A lone tryptophan marks the helical site addressed here on a bacterial HTH arsR-type domain-containing protein, where it is joined by a phenylalanine, aliphatic side chains and several charged residues. The binder is a 67-residue minibinder. All structures and binding outcomes described below come from computation, and none has been measured.

Target sequence, possibly one domain of the protein: MTEFDEEDRADALFHALADRTRRDIMRRVLAGEYSVSALAAKYDMSFAAVQKHVAVLQKAGLLTKRRDGREQLASGDVTAVRSVASMLTELEQVWRGRIARIDELLASDPTSHTEPKE

Starting binder sequence: MSEEESEELEAMMEKLKSIKKDFKKELKKINKKSDSSEKKRFKKKMLVILIAILEFLIDILEMMLNN

This is the structural model for those sequences.
């Protein structure tokens, strides 16, 4: 696995966990199995919106589904969450460097704005 | 869970707590300046999201250690 593949996975995992609703879904499915219908009942949003959140978590590898008759049961992957935590501790230097670089640009070139972050 | 695994999880949790403490300091510095440029607003948003993710991960690691 190349360094670029690892960064893409890290971006996908952070994107998956950046949303408050998706973090709440993960707390529930790490504690037990839920049908997507049962999850949807917990939130003030459409069933389709909850399905999209579940799909993002599944694609990131944080949640798995298994079929139980007519329902899909979602459960969280504790090993995957542990891997995210490990990855974040290993990427600390990268994140600190990116933050320090923003501070350097602000200090050395006051006319330099948000453009470098594209 | 083995004692080695528990020690590894605990060390990881302490590192995440340290990272969170540093990001909270950075966020506090940004909030004290009342002047906000686009770049500072973006940095603030990124720090808030990162802190929230760190809090989530710490909570899950605590659950694992207590089981």
């Amino acid at each position: 696995m190349t360094e670029f593949d690892e960064e893409d996975r890290a971006d996908a995992l952070f994107h998956a966990l950046a949303d408050r609703t998706r973090r709440d879904i993960m707390r529930r499915v790490l504690a037990g199995e839920y049908s997507v219908s049962a999850l949807a009942a917990k939130y003030d949003m459409s069933f389709a919106a909850v399905q999209k959140h579940v799909a993002v978590l599944q694609k990131a590898g944080l949640l798995t589904k298994r079929r139980d008759g007519r329902e899909q049961l979602a459960s969280g992957d504790v090993t995957a969450v542990r891997s995210v935590a490990s990855m974040l501790t290993e990427l600390e230097q990268v994140w600190r460097g990116r933050i320090a670089r923003i501070d350097e640009l602000l200090a050395s070139d006051p006319t330099s704005h948000t453009e470098p972050k594209e | 869970m083995s004692e080695e695994e528990s020690e590894e999880l605990e060390a990881m949790m302490e590192k995440l707590k340290s990272i969170k403490k540093d990001f909270k300091k950075e966020l506090k510095k940004i909030n004290k300046k009342s002047d906000s440029s686009e770049k500072k607003r973006f940095k603030k948003k990124m720090l808030v999201i990162l802190i929230a993710i760190l809090e989530f991960l710490i909570d899950i690691l605590e659950m694992m250690l207590n089981n």

In the starting model, the binder's first helix runs along target R82, A85, T89, E92 and R96. Its second helix covers the target's hydrophobic residues, including F14, L17, M26, L88 and W95. Mutations are always in the binder, and each mutant is compared with the parent, meaning the best design at that point.

The thing to know about E38→Q with M64→G is that the pair is predicted to weaken the interaction with the target. Position 38 has no steady contact in either form. M64, near the end of the second helix, rests on target V78, whereas glycine only grazes target R82. Lost hydrophobic contact and glycine's poor helix propensity are plausible causes, although the mutations are not separated.

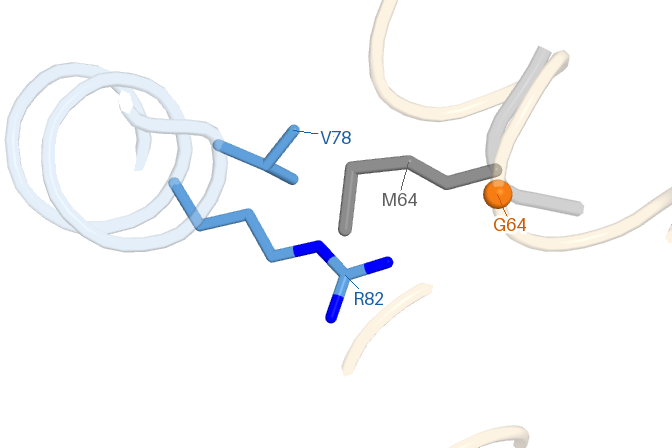
M64→G beside target V78 and R82, with the old side chain in gray, the new one in orange and target residues in blue. Dashes in these pictures mark polar contacts in a single prediction; a bond that most other predictions lack is treated as absent in the text.

Put simply, K39→Q with F56→W makes the modelled binder stick more tightly, and this mutant becomes the parent. Position 39 gives up only a glancing contact. In the second helix, W56 keeps phenylalanine's contacts with target L17, R23 and M26, lets go of R27, and adds a hydrogen bond to the R23 backbone. An indole can donate such a bond and a phenyl ring cannot, making W56 the likelier contributor, though it is not tested alone and the pose also shifts.

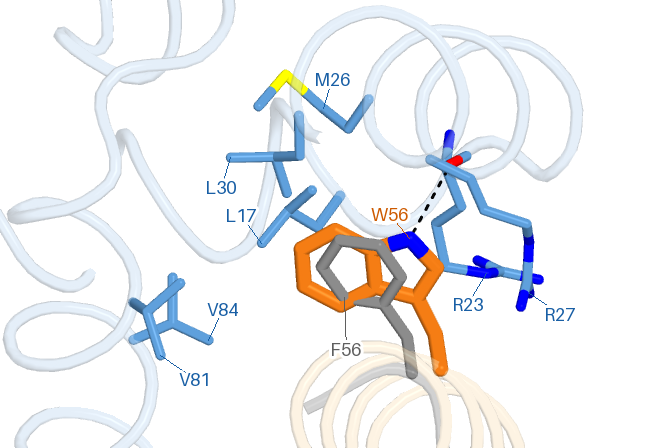
F56→W among target L17, R23, M26, R27, L30, V81 and V84.

Adding I49→V to the binder is expected to make binding no different, so the parent stays. Valine sits against target F14 and A18 just as isoleucine does, suggesting that the extra carbon contributes little.

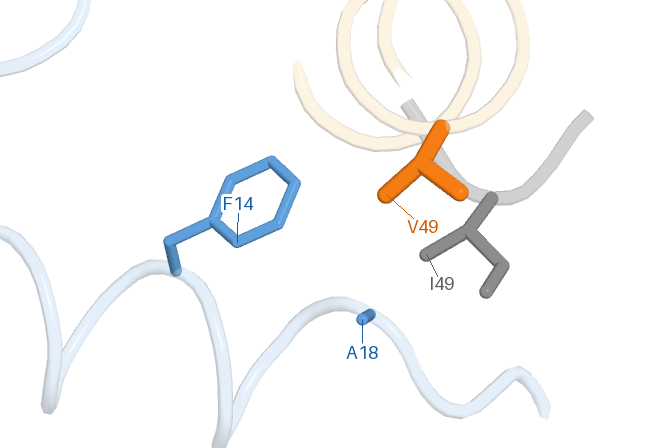
I49→V next to target F14 and A18.

The main point about E8→Q with I53→F is that the pair greatly weakens the predicted interaction. Neutralizing position 8, in the first helix, removes a salt bridge to target R82. F53 retains isoleucine's contacts with target F14, L17 and L88 and also reaches V84, but binder L16 loses target A85 and binder F23 loses W95. The ring may be too bulky for this central position, the lost charge may matter, or both.

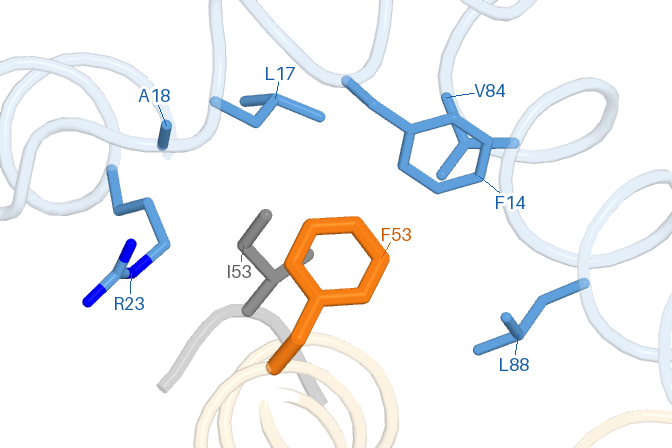
I53→F with target F14, L17, A18, R23, V84 and L88.

In short, L50→I with L57→A makes the binder hold the target less tightly in the prediction. I50 stays on target F14 and trades L91 for W95. L57 lies against target V84 and A85, while alanine merely brushes L88, and the pose shifts. An underfilled hydrophobic contact at position 57 is a reasonable explanation, but the mutation at 50 may share the cost.

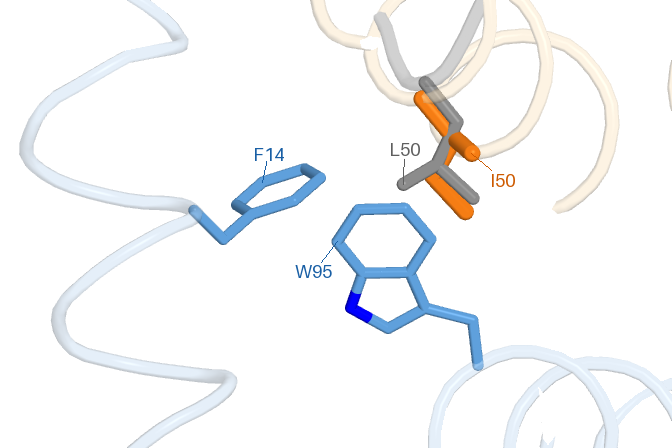
L50→I near target F14 and W95, with the old binder superposed on the new pose.

Introducing W56→D is predicted to make binding far weaker. The mutant has no reliably placed complex, so its contacts cannot be read. Aspartate removes the ring that covers target L17, R23 and M26, and would put a charge against a largely nonpolar surface.

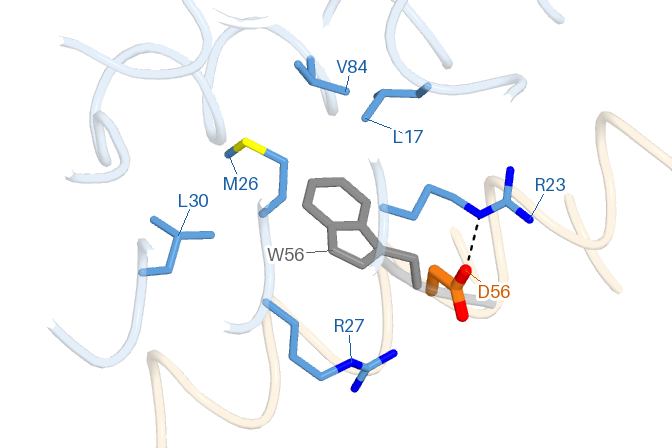
W56→D with target L17, R23, M26, R27, L30 and V84.

What matters about W56→V is that it, too, severely weakens the computed interaction. Again the model settles on no trustworthy pose. Since valine is nonpolar, charge alone is unlikely to explain both substitutions, and the position appears to need the breadth of an aromatic ring.

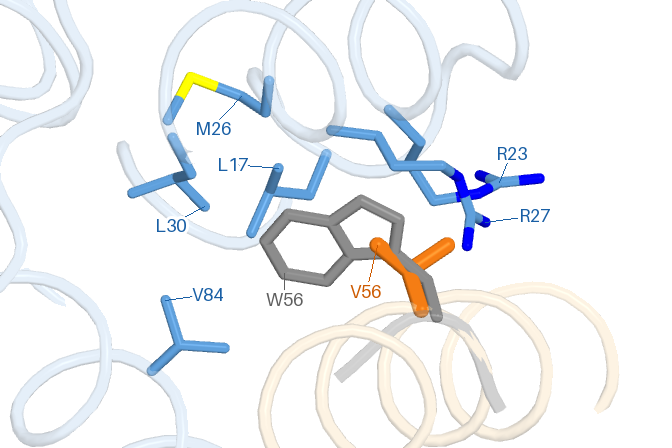
W56→V near target L17, R23, M26, R27, L30 and V84, with the mutant superposed on the earlier design's pose.

Put simply, D59→L loosens the binder's predicted grip. D59, on the second helix, forms a salt bridge with target R27, which leucine hardly reaches. Binder L16 also loses target A85 and L88. An acid seems a better match than a hydrophobic side chain for this arginine.

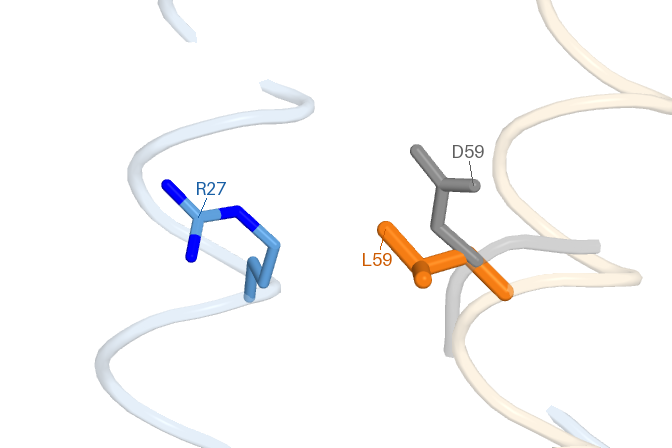
D59→L opposite target R27.

Adding I19→V and L50→V should, by the model, leave binding about the same, and neither is kept. V19 in the first helix retains target E92 but loses T89, while V50 retains target F14 but loses L91. Binder F23 picks up L91 and binder E26 gains a hydrogen bond to target W95, which may compensate for the shorter side chains.

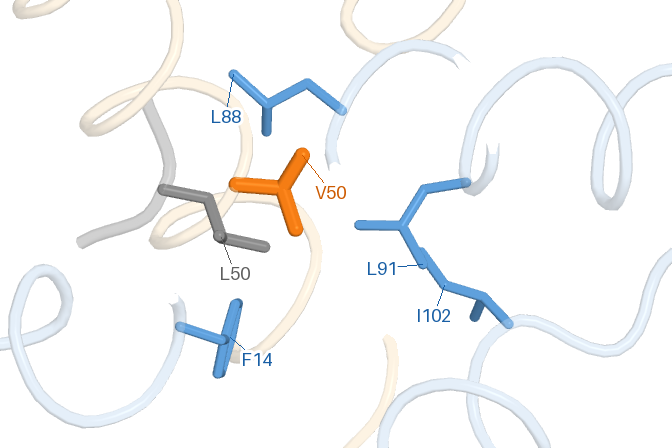
L50→V with target F14, L88, L91 and I102.

The thing to know about L57→V with I60→M is that the combination weakens the modelled interaction. V57 still meets target V84 and A85, and M60 adds V81 to isoleucine's contacts with target R27 and L30. These local contacts do not explain the decline. The pose shifts, however, and binder E8 loses its salt bridge to target R82, so the new shapes may seat the helices less well.

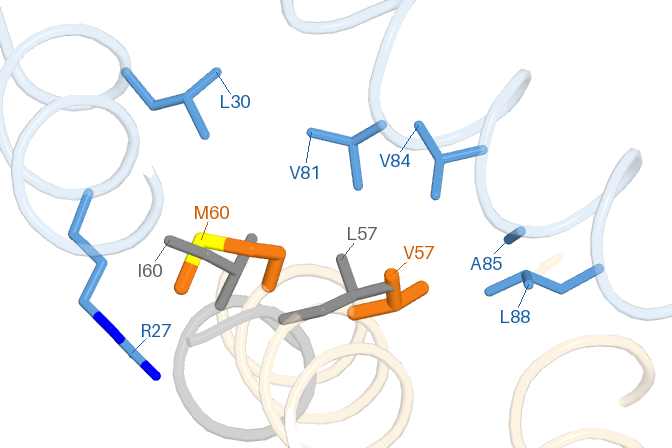
L57→V and I60→M with target R27, L30, V81, V84, A85 and L88.

In plain terms, I49→N with L57→R is predicted to make the binder stick far less tightly. The binder adopts a different pose. N49 leaves target F14 and A18 for W95, and R57 leaves V84 and A85 for L88, T89 and E92, hydrogen bonding to T89 and pairing with E92. These polar bonds apparently cannot replace the original hydrophobic fit, though neither mutation can be singled out.

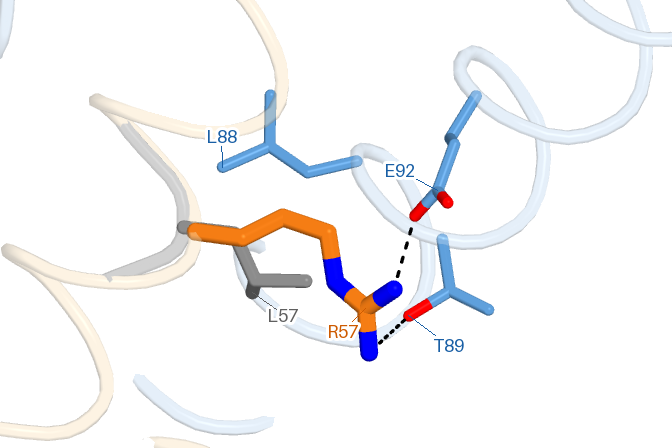
L57→R with target L88, T89 and E92, the old binder being superposed on the new pose.

Adding I49→W to the binder is expected to make binding much weaker. Tryptophan keeps target A18 but loses F14, and the pose shifts, separating binder L16 from target A85 and binder F23 from E92. Given that valine is tolerated here, the likely problem is too little room for an indole.

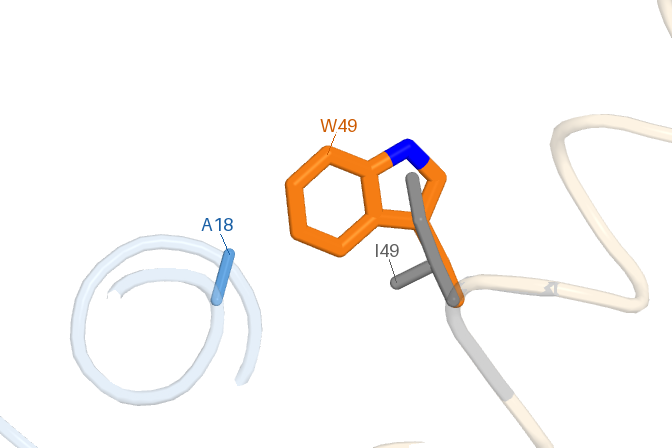
I49→W beside target A18, with the old binder superposed on the new pose.

The key fact about D22→F is that it strengthens the predicted interaction, and the mutant becomes the parent. D22, in the first helix, forms a salt bridge with target R96 but also lies close to the like charge of target E92. Phenylalanine instead lies against E92, W95 and R96. Relief of repulsion, together with ring packing on the tryptophan and the aliphatic stems of the charged residues, seems to outweigh the lost salt bridge.

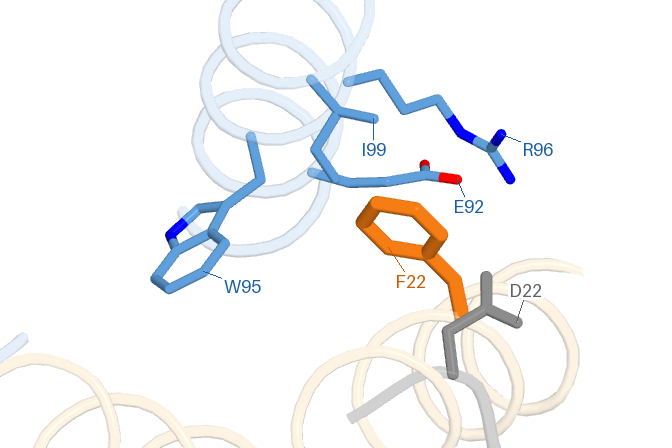
D22→F with target E92, W95, R96 and I99.

Put simply, K43→D with L57→F makes the modelled binder stick less tightly. D43, in the second helix, remains on target W95 and gains a salt bridge to R98. F57 touches target V81, V84 and A85, as leucine does in this parent, but binder L16, L61 and M64 lose their respective contacts with A85, V81 and V78. The larger ring may hold its neighbors off the target.

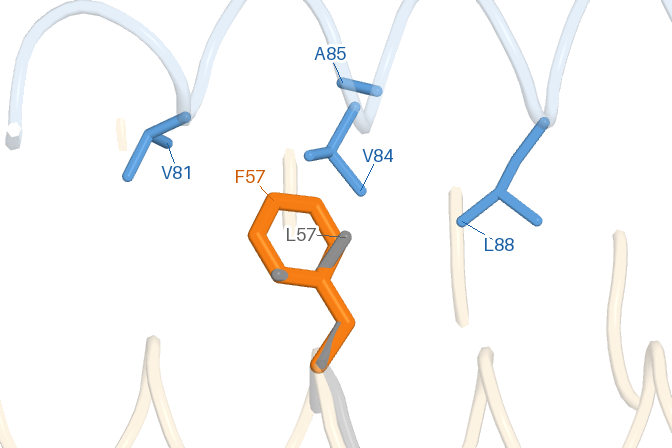
L57→F with target V81, V84, A85 and L88.

Combining M46→W with L57→F is predicted to make binding weaker. M46 has no steady contact in the parent, whereas W46 reaches target F14, L91 and W95, and F57 adds target L88. Yet binder L16 and L61 again lose target A85 and V81. The recurrence points toward crowding by F57 and leaves the value of W46 unresolved.

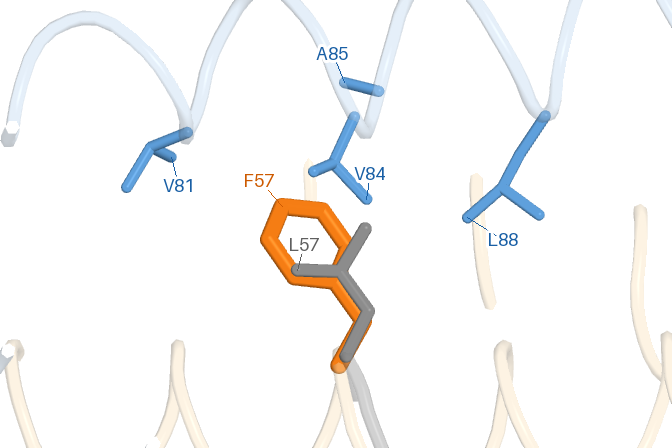
L57→F, in the mutant that also carries M46→W, with target V81, V84, A85 and L88.

The thing to know about I49→T is that it leaves the computed interaction essentially alone, so it is not carried forward. Threonine preserves the contacts with target F14 and A18. Like isoleucine and valine it is compact and β-branched, suggesting that shape matters more here than strict hydrophobicity.

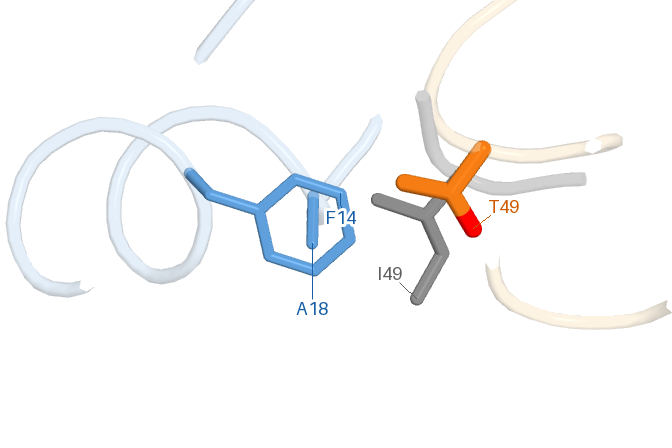
I49→T next to target F14 and A18.

In short, L61→W with M63→T reduces how tightly the binder is predicted to stick. Late in the second helix, L61 rests on target V81, whereas tryptophan lies over R82 and A85. T63 loses only a faint contact with target R27. Binder E8 and M12 both lose target R82, so the indole may be displacing the first helix, although it is not tested alone.

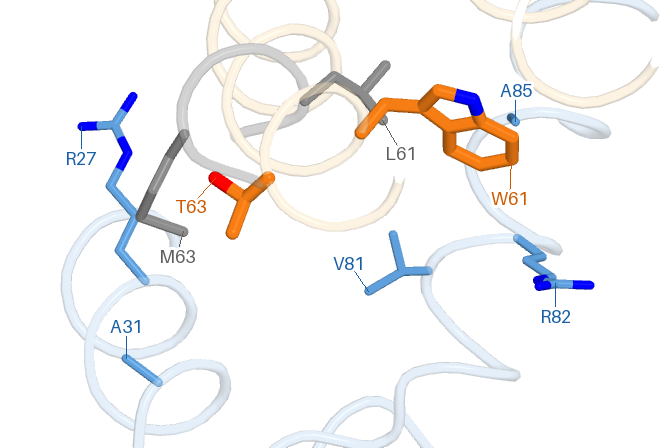
L61→W and M63→T with target R27, A31, V81, R82 and A85.

Adding K43→D and N67→Q is expected to make no real difference to binding, and the parent is retained. Terminal position 67 has no steady target contact before or after. D43 again stays on target W95 and pairs with R98, without evident benefit. Its tolerance here further implicates L57→F in the earlier mutant that combines the two.

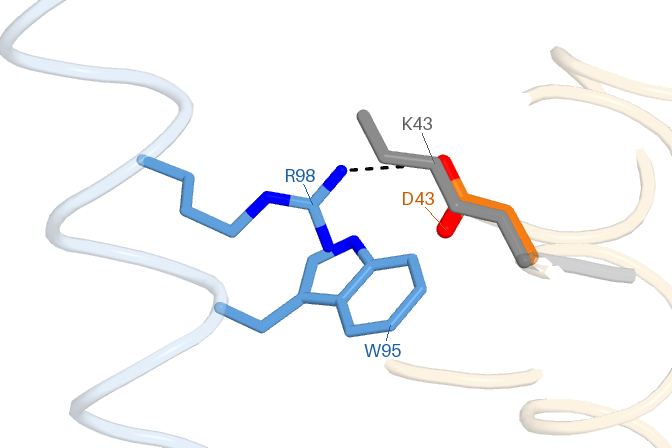
K43→D with target W95 and R98.

The point about S34→G is that it leaves the predicted interaction much as it is, and the parent is unchanged. The position lies in the loop between the binder's helices, where neither serine nor glycine makes a steady contact with the target.

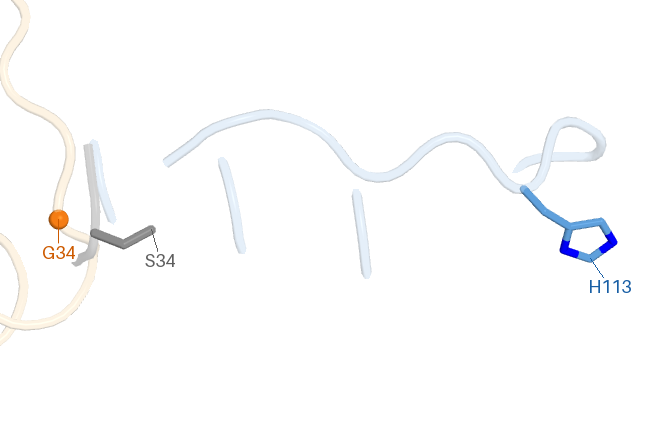
S34→G shown with target H113.

The best design overall carries D22→F, K39→Q and F56→W. It is predicted to bind far better than the starting design, and its interface is modelled with confidence.

Final binder sequence: MSEEESEELEAMMEKLKSIKKFFKKELKKINKKSDSSEQKRFKKKMLVILIAILEWLIDILEMMLNN

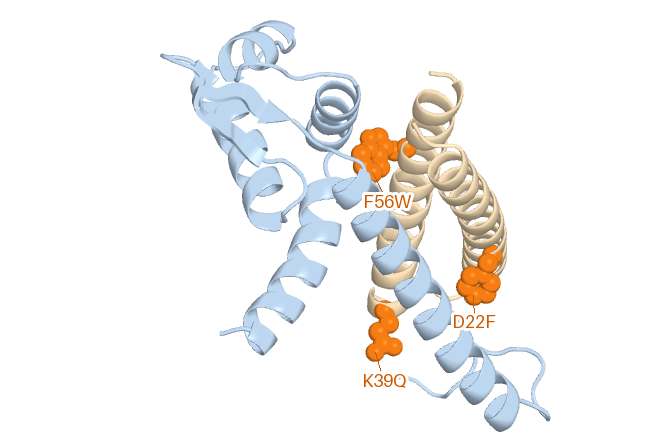
The final complex, with the target in pale blue, the binder in pale orange and side chains that differ from the start as orange spheres.

For this target, the predictions favor an aromatic residue on each binder helix. Position 56 needs a large ring against target L17, R23 and M26, with tryptophan also offering a hydrogen bond to the R23 backbone; aspartate and valine should be avoided. At position 22, phenylalanine against target E92, W95 and R96 is favored over aspartate.

Between these rings, the predictions favor aliphatic side chains of moderate size. Binder L57 fits target V81, V84 and A85, and every mutant replacing it fares worse, although each carries a second mutation. Binder I53 on target L17 and L88, I60 on L30, L61 on V81 and M64 on V78 are best retained on similar paired evidence. Position 49, facing target F14 and A18, accepts isoleucine, valine or threonine but not tryptophan, and positions 19 and 50 tolerate valine together.

At the margins, the models favor keeping an acid at binder position 59 near target R27, although that salt bridge is not steady in the final model, and possibly at position 8 near R82. A new salt bridge to target R98 brings no predicted gain. The main things to avoid are extra bulk or charge in the hydrophobic center, and new contacts that come at the cost of unseating neighboring binder residues.